# Substitutions in a minibinder against a bacterial PF10004 family protein

The target is a bacterial PF10004 family protein, or possibly one domain of it.

Target sequence: MLSYNAKFEELNTLISDWKWSELKYGLCREYISIKDVISYANEILSNDVPYMEIIIQLLIADDEEVDDILEKLVSCEESPSEDNIKSKWIFAFIYHAFTYSKDKIFDIIEDVYEEFDYTEEISNLVPYMPCEDSLPLEDRLKRYIEQNRNIWC

Starting binder sequence: SKTPEEIEEEKAERARPRLRLLQEALELLQEKYENGGDKENVKDVARRLIEFAKNALASVDKEKYPSLYYAVDDFLSEVQEFLEEVEND

Here is the predicted structure of the unmutated complex.
């Protein structure tokens, strides 16, 4: 569905503190793989991590078991709203593209816009959309990045 | 404010439920292995449990909390024996 591929290890470097519900959304949408989820579980595993025994179950899970274990982890955390989960993924892809694929960023933003049902959140970043904002497109993008870094980073 | 003795007692009281969680994790790991789980995954997790047990041993005052210290040490030995079993299978 989304044609832009971003390695989760790079997304996780740019944006930290992924909640299990956010990772479950990414897995369902095929933004990330089962291997990415397990790698994240291994990264955060520590003596003090909440629900350590469930995280260990995830580390040893067969692929078929992952969805049920993720549901347990999601039920244990305070999940963000679906709108906030989507906003974080939108920002993650745009920020990744800004960092690693800046020469194609507006093509990527168009793909993200389509993937997230033409959300008004980023319509002012899409080159073919009418915009009342007098800022040039690239300055609107920088403003978006700065505002969302304050939220998600 | 807390005395050094009160701080050490709180560490021990936190460590006991943590040890129980680690013991439960080992039981799950052993069950997964017996049911044909992937040997490499099982060994990797066992090594992580060993790491956690060693960290716990380093933080527990053996003279003040010998019962807890030896409980963690017994757990460490149990995980090490399990890892050796998997490696030799």
């Amino acid at each position: 569905m989304l044609s832009y591929n971003a390695k989760f290890e790079e997304l996780n470097t740019l944006i930290s503190d992924w909640k299990w519900s956010e990772l479950k959304y990414g897995l369902c949408r095929e933004y990330i793989s089962i291997k990415d989820v397990i790698s994240y579980a291994n990264e955060i595993l520590s003596n003090d991590v909440p629900y350590m025994e469930i995280i260990i179950q995830l580390l040893i899970a067969d692929d078929e078991e992952v969805d049920d274990i993720l549901e347990k982890l999601v039920s244990c955390e305070e999940s963000p709203s679906e709108d906030n989960i989507k906003s974080k993924w939108i920002f993650a892809f745009i920020y990744h593209a800004f960092t690693y694929s800046k020469d194609k960023i507006f093509d990527i933003i168009e793909d993200v816009y389509e993937e997230f049902d033409y959300t008004e959140e980023i319509s002012n970043l899409v080159p073919y959309m009418p915009c009342e904002d007098s800022l040039p497109l690239e300055d609107r993008l920088k403003r978006y990045i700065e505002q969302n870094r304050n939220i998600w980073c | 404010s807390k005395t050094p003795e009160e701080i050490e007692e709180e560490k021990a009281e936190r460590a006991r439920p943590r040890l129980r969680l680690l013991q439960e994790a080992l039981e799950l790991l052993q069950e997964k292995y017996e049911n044909g789980g992937d040997k490499e995954n099982v060994k990797d997790v066992a090594r992580r449990l060993i790491e956690f047990a060693k960290n716990a041993l380093a933080s527990v005052d053996k003279e003040k909390y010998p019962s807890l210290y030896y409980a963690v040490d017994d757990f460490l030995s149990e995980v090490q024996e399990f890892l050796e079993e998997v490696e030799n299978d």

Nothing here is measured at the bench: all structures and effects on binding are computed predictions.

## Round 1: R18A

The first substitution puts alanine in place of R18, on binder helix 1, where arginine touches target N47 and M52 and hydrogen-bonds to the N47 backbone. The variant ranks lower than the starting design. It yields no reliable bound structure, but a methyl group is probably too short to maintain those contacts.

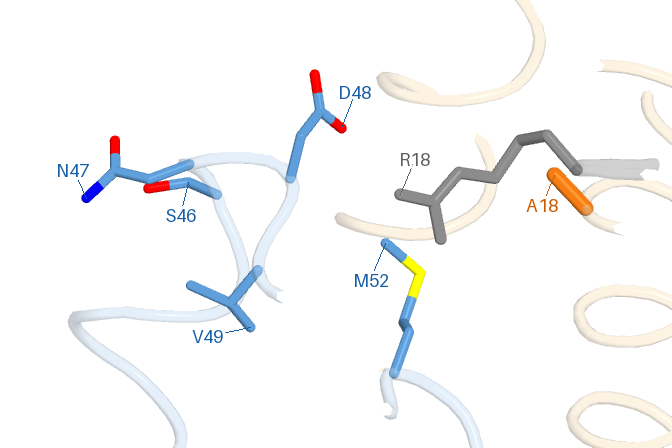
R18A beside target S46, N47, D48, V49 and M52, with the old side chain gray, the new one orange and target residues blue. In every panel, a dashed line is a polar contact in that particular model; the text follows the consensus of the predictions, so the two can differ.

## Round 2: R48M

On binder helix 2, R48 rests against target L45 and hydrogen-bonds to the N42 side chain and the backbones of both residues. Replacing it with methionine is predicted to impair binding. The variant cannot be placed with confidence; one plausible cost is that methionine's side chain donates no hydrogen bonds.

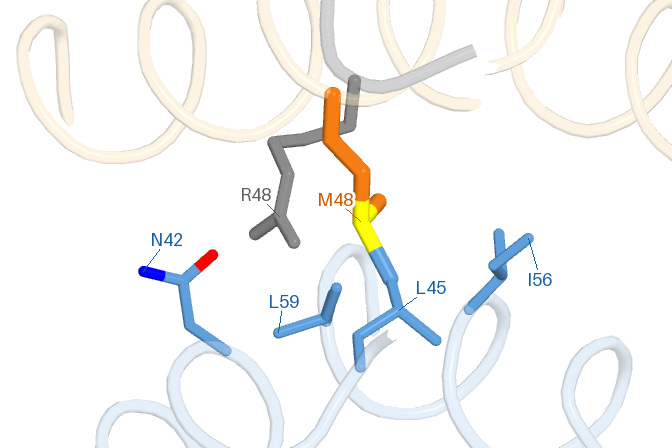
R48M with target N42, L45, I56 and L59.

## Round 3: V45A

Binder V45, on helix 2, lies against target L59 and I60 and is trimmed to alanine. The modelled interface improves greatly, and this variant becomes the current lead.

A45 still touches target I60, but the binder shifts. Its L21 now meets target E53 and I56, and its A25 reaches I60. Binder K32 gives up its packing against target I60 and its salt bridge to D62, while binder R48 loses its bond to the target's N42 backbone. The smaller side chain may let the helices settle into a better overall fit.

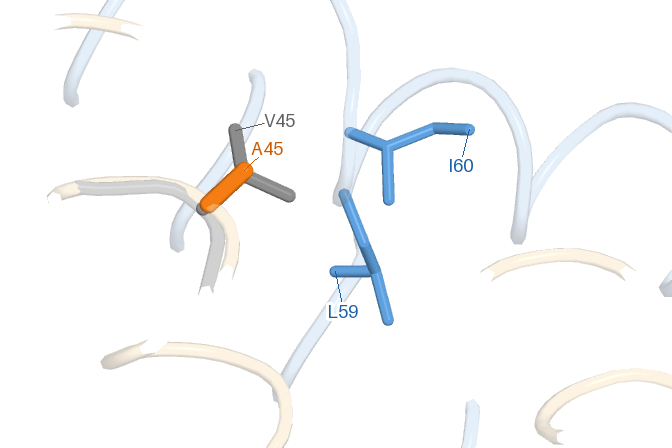
V45A near target L59 and I60, with the old binder superimposed on the new pose.

## Round 4: K32V

In the current lead, K32 on helix 1 hydrogen-bonds to the backbone of target I60 and forms a salt bridge with E65. Valine in its place comes out far behind in the prediction. No dependable pose emerges, possibly because a short, uncharged side chain can supply neither interaction.

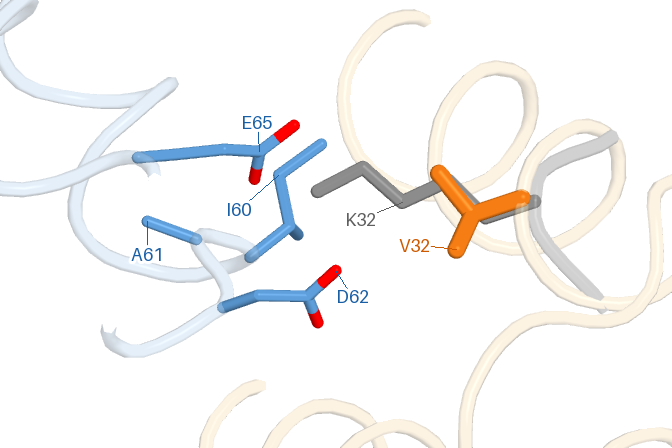
K32V overlaid on the earlier pose, beside target I60, A61, D62 and E65.

## Round 5: R48Y

Since the shift, binder R48 touches target I38 and donates a hydrogen bond to the L59 backbone. With tyrosine here, the modelled interface deteriorates. The ring keeps the I38 contact but loses the bond, suggesting that arginine's flexible reach and polar tip matter beyond simple packing.

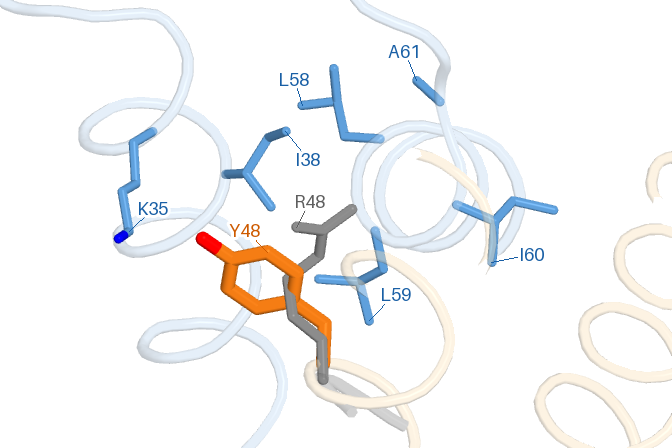
R48Y among target K35, I38, L58, L59, I60 and A61.

## Round 6: P17Y

Tyrosine next replaces P17, a residue on binder helix 1 with no consistent target contact. The substitution is predicted to be advantageous and joins V45A in the current lead. Y17 lies against target M52, whose flexible, sulfur-containing side chain suits an aromatic partner. Removing proline may also steady the helix, and this round cannot separate the two effects.

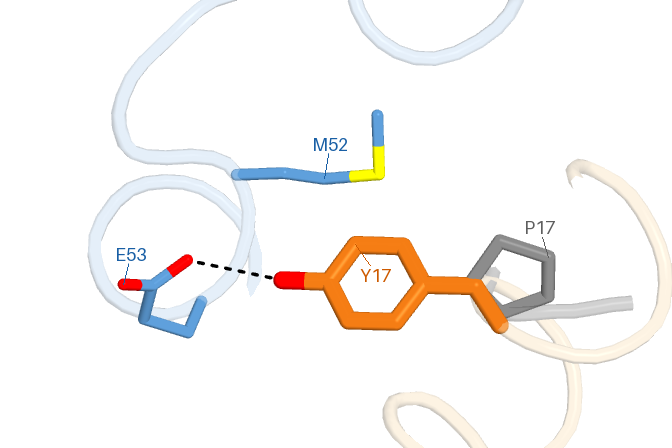
P17Y beside target M52 and E53.

## Round 7: R18F

Binder R18 now hydrogen-bonds to the backbone of target L45, S46 and N47, and touches N47 and M52. Exchanging it for phenylalanine gives a design that ranks far higher, and the substitution is kept.

F18 fits against target L45, S46, N47 and I56. Elsewhere, binder R14 gains target N47, binder Y17 gains target E53, and binder R48 moves from target I38 to N42. Covering this loop and the nearby helix with a nonpolar group appears to be worth more than arginine's hydrogen bonds, for which water competes.

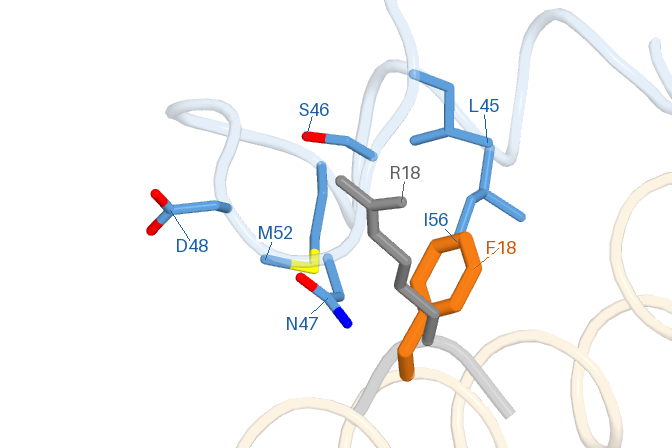
R18F with target L45, S46, N47, D48, M52 and I56.

## Round 8: K32F

Phenylalanine is tried at binder K32, which still engages the target's I60 backbone and E65. The change is predicted to be severely damaging. The binder's placement becomes uncertain, as with valine, so greater bulk seems no substitute for lysine's charged amine.

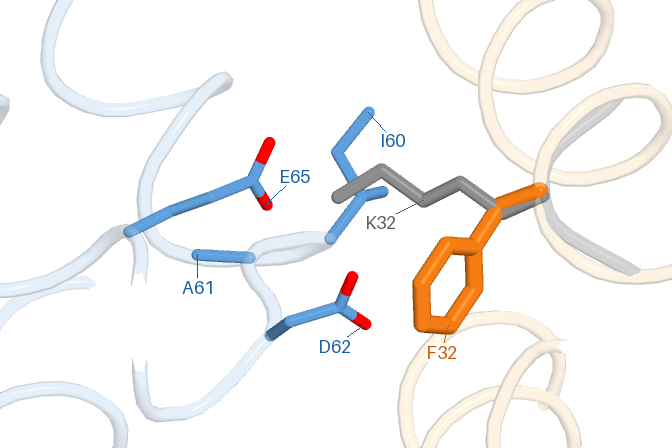
K32F superimposed on the earlier pose, near target I60, A61, D62 and E65.

## Round 9: F18L

Binder F18, in contact with target L45, S46, N47 and I56, becomes leucine. Relative to the current lead, the modelled interface deteriorates sharply. L18 touches only target M52, and binder R14 loses target N47. Binder R48 trades target N42 for I38, and binder L49 picks up target I60. Withdrawal from the loop is the likeliest cost.

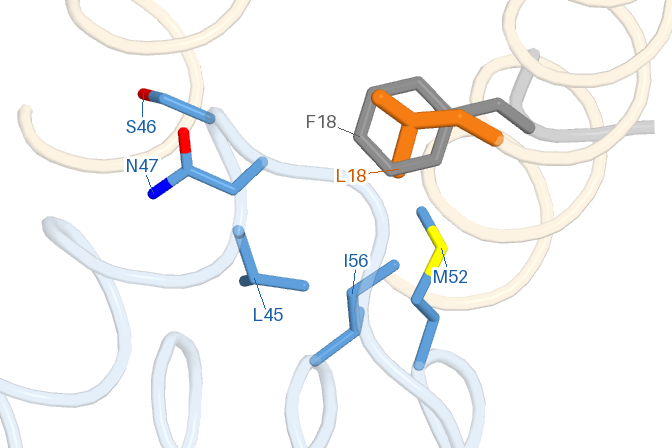
F18L alongside target L45, S46, N47, M52 and I56.

## Round 10: A45S

Serine adds a hydroxyl to binder A45, which sits against target I60. This variant comes out behind in the prediction. S45 retains that contact and hydrogen-bonds to the target's L59 backbone, while binder R48 gains target I38. The added contacts do not explain the result; perhaps stripping water from the hydroxyl costs more than the bond returns.

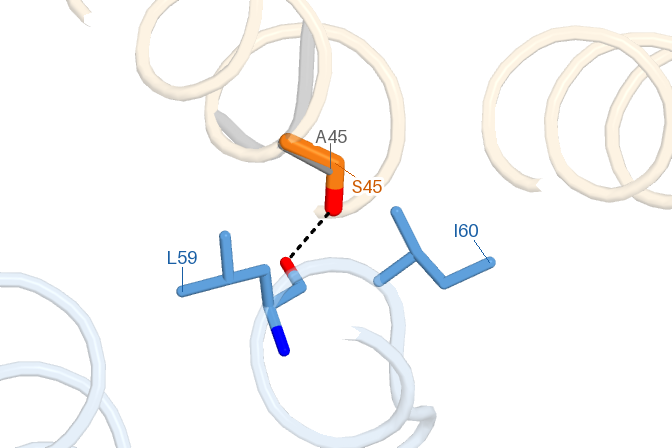
A45S next to target L59 and I60.

## Round 11: F52Y

On binder helix 2, F52 contacts target N42, L45 and L59. Converting it to tyrosine is predicted to impair binding substantially. Y52 retains only L45, and binder L29 loses touch with target I60. The hydroxyl lengthens a rigid ring without finding a partner, which may disturb the fit.

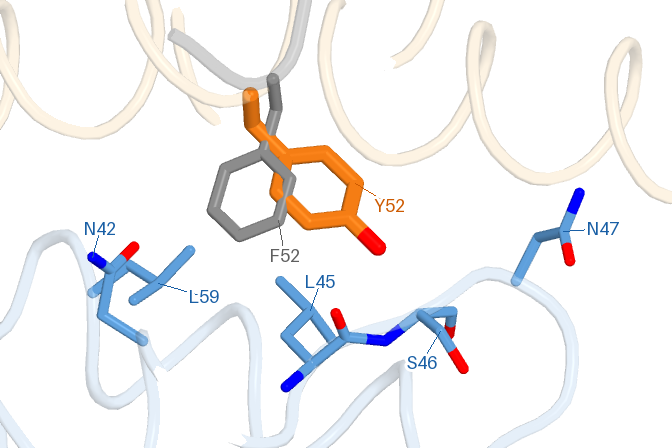
F52Y with target N42, L45, S46, N47 and L59.

## Round 12: K32M

Methionine replaces binder K32, the partner of the target's I60 backbone and E65 carboxylate. The design ranks far lower than the current lead, and its bound arrangement is unresolved. Because methionine approximates lysine's length and flexibility, the result points to charge and hydrogen bonding as what this position needs.

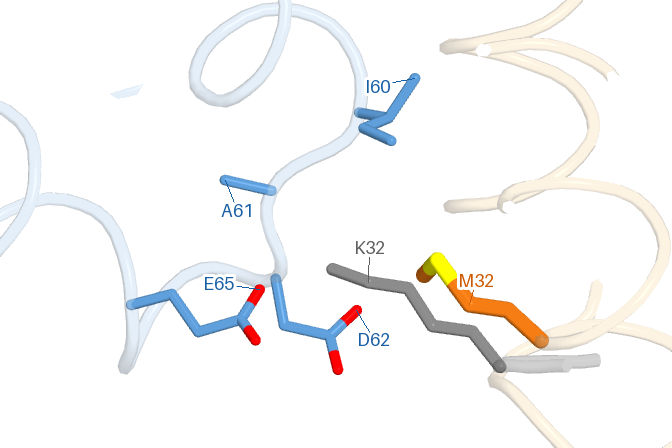
K32M laid over the earlier pose, with target I60, A61, D62 and E65.

## Round 13: F18I

Isoleucine takes the place of binder F18, which covers target L45, S46, N47 and I56. The substitution is predicted to be tolerated, with no clear gain, so the current lead keeps phenylalanine.

I18 touches target N47 and M52, and binder R14 exchanges its packing against N47 for a hydrogen bond to that residue's backbone. Binder R48 and L49 gain target I38 and I60, respectively, while binder Y17 loses target M52 and E53. A continued hold on the loop may explain why isoleucine fares better than leucine.

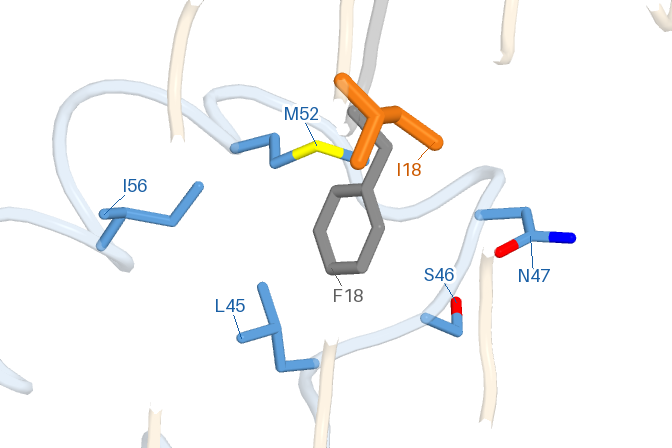
F18I near target L45, S46, N47, M52 and I56.

## Round 14: F52Q

Binder F52, resting against target N42, L45 and L59, is changed to glutamine. The variant comes out ahead in the prediction and becomes the current lead. Q52 preserves the L45 and L59 contacts and hydrogen-bonds to both the backbone and side chain of N42. Binder L22, R48 and L49 also gain target I56, I38 and I60, respectively. Unlike tyrosine, glutamine seems flexible enough to satisfy its polar group while still packing.

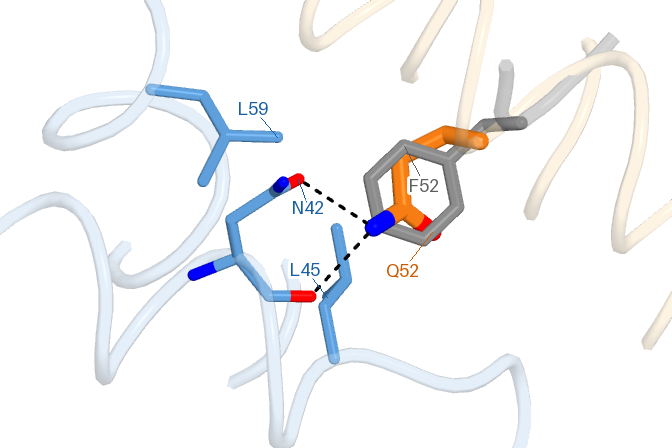
F52Q beside target N42, L45 and L59.

## Round 15: R14K

Lysine replaces R14, which touches target N47 from binder helix 1. The predicted ranking is essentially unchanged, and arginine stays. K14 keeps the contact and adds a salt bridge to target D48, a pairing that may be too exposed to water to contribute much.

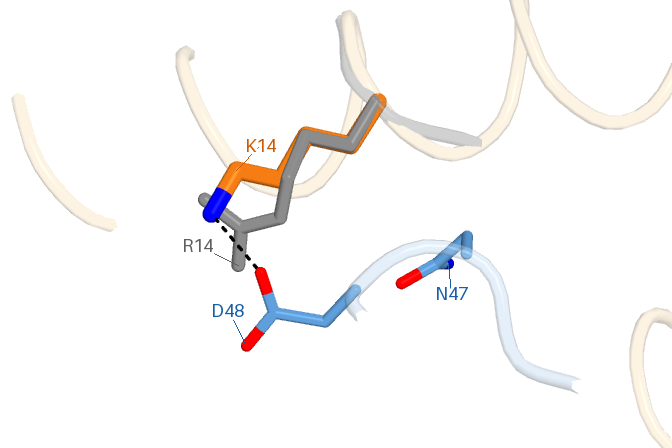
R14K with target N47 and D48.

## The design combining P17Y, R18F, V45A and F52Q

The best design carries these four substitutions, ranks far higher than the start and has a confidently predicted interface.

Final sequence: SKTPEEIEEEKAERARYFLRLLQEALELLQEKYENGGDKENVKDAARRLIEQAKNALASVDKEKYPSLYYAVDDFLSEVQEFLEEVEND

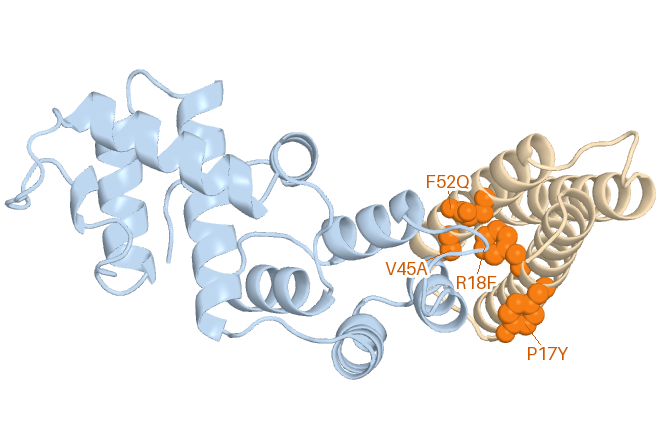
The final complex, with the target pale blue, the binder pale orange and side chains that differ from the start as orange spheres.

## What the predictions favor

The predictions favor a nonpolar core over target M52, I56 and I60, supplied by binder L21, L22, A25, L28, L29, A45 and L49. Binder position 45 does best small and nonpolar, with alanine ahead of valine and serine. Tyrosine is preferred to proline at binder position 17, while position 18 favors a hydrophobic residue that reaches the target's N47 loop: phenylalanine or isoleucine, but not leucine. Alanine there falls behind even arginine.

Around that core, the predictions favor specific polar partners. These are binder K32 for target D62, E65 and the I60 backbone, binder R48 for the target's L59 backbone, and binder Q52 for target N42. Binder position 14 accepts arginine or lysine. The binder substitutions to avoid at these polar sites are nonpolar residues at 32, methionine or tyrosine at 48, and tyrosine at 52.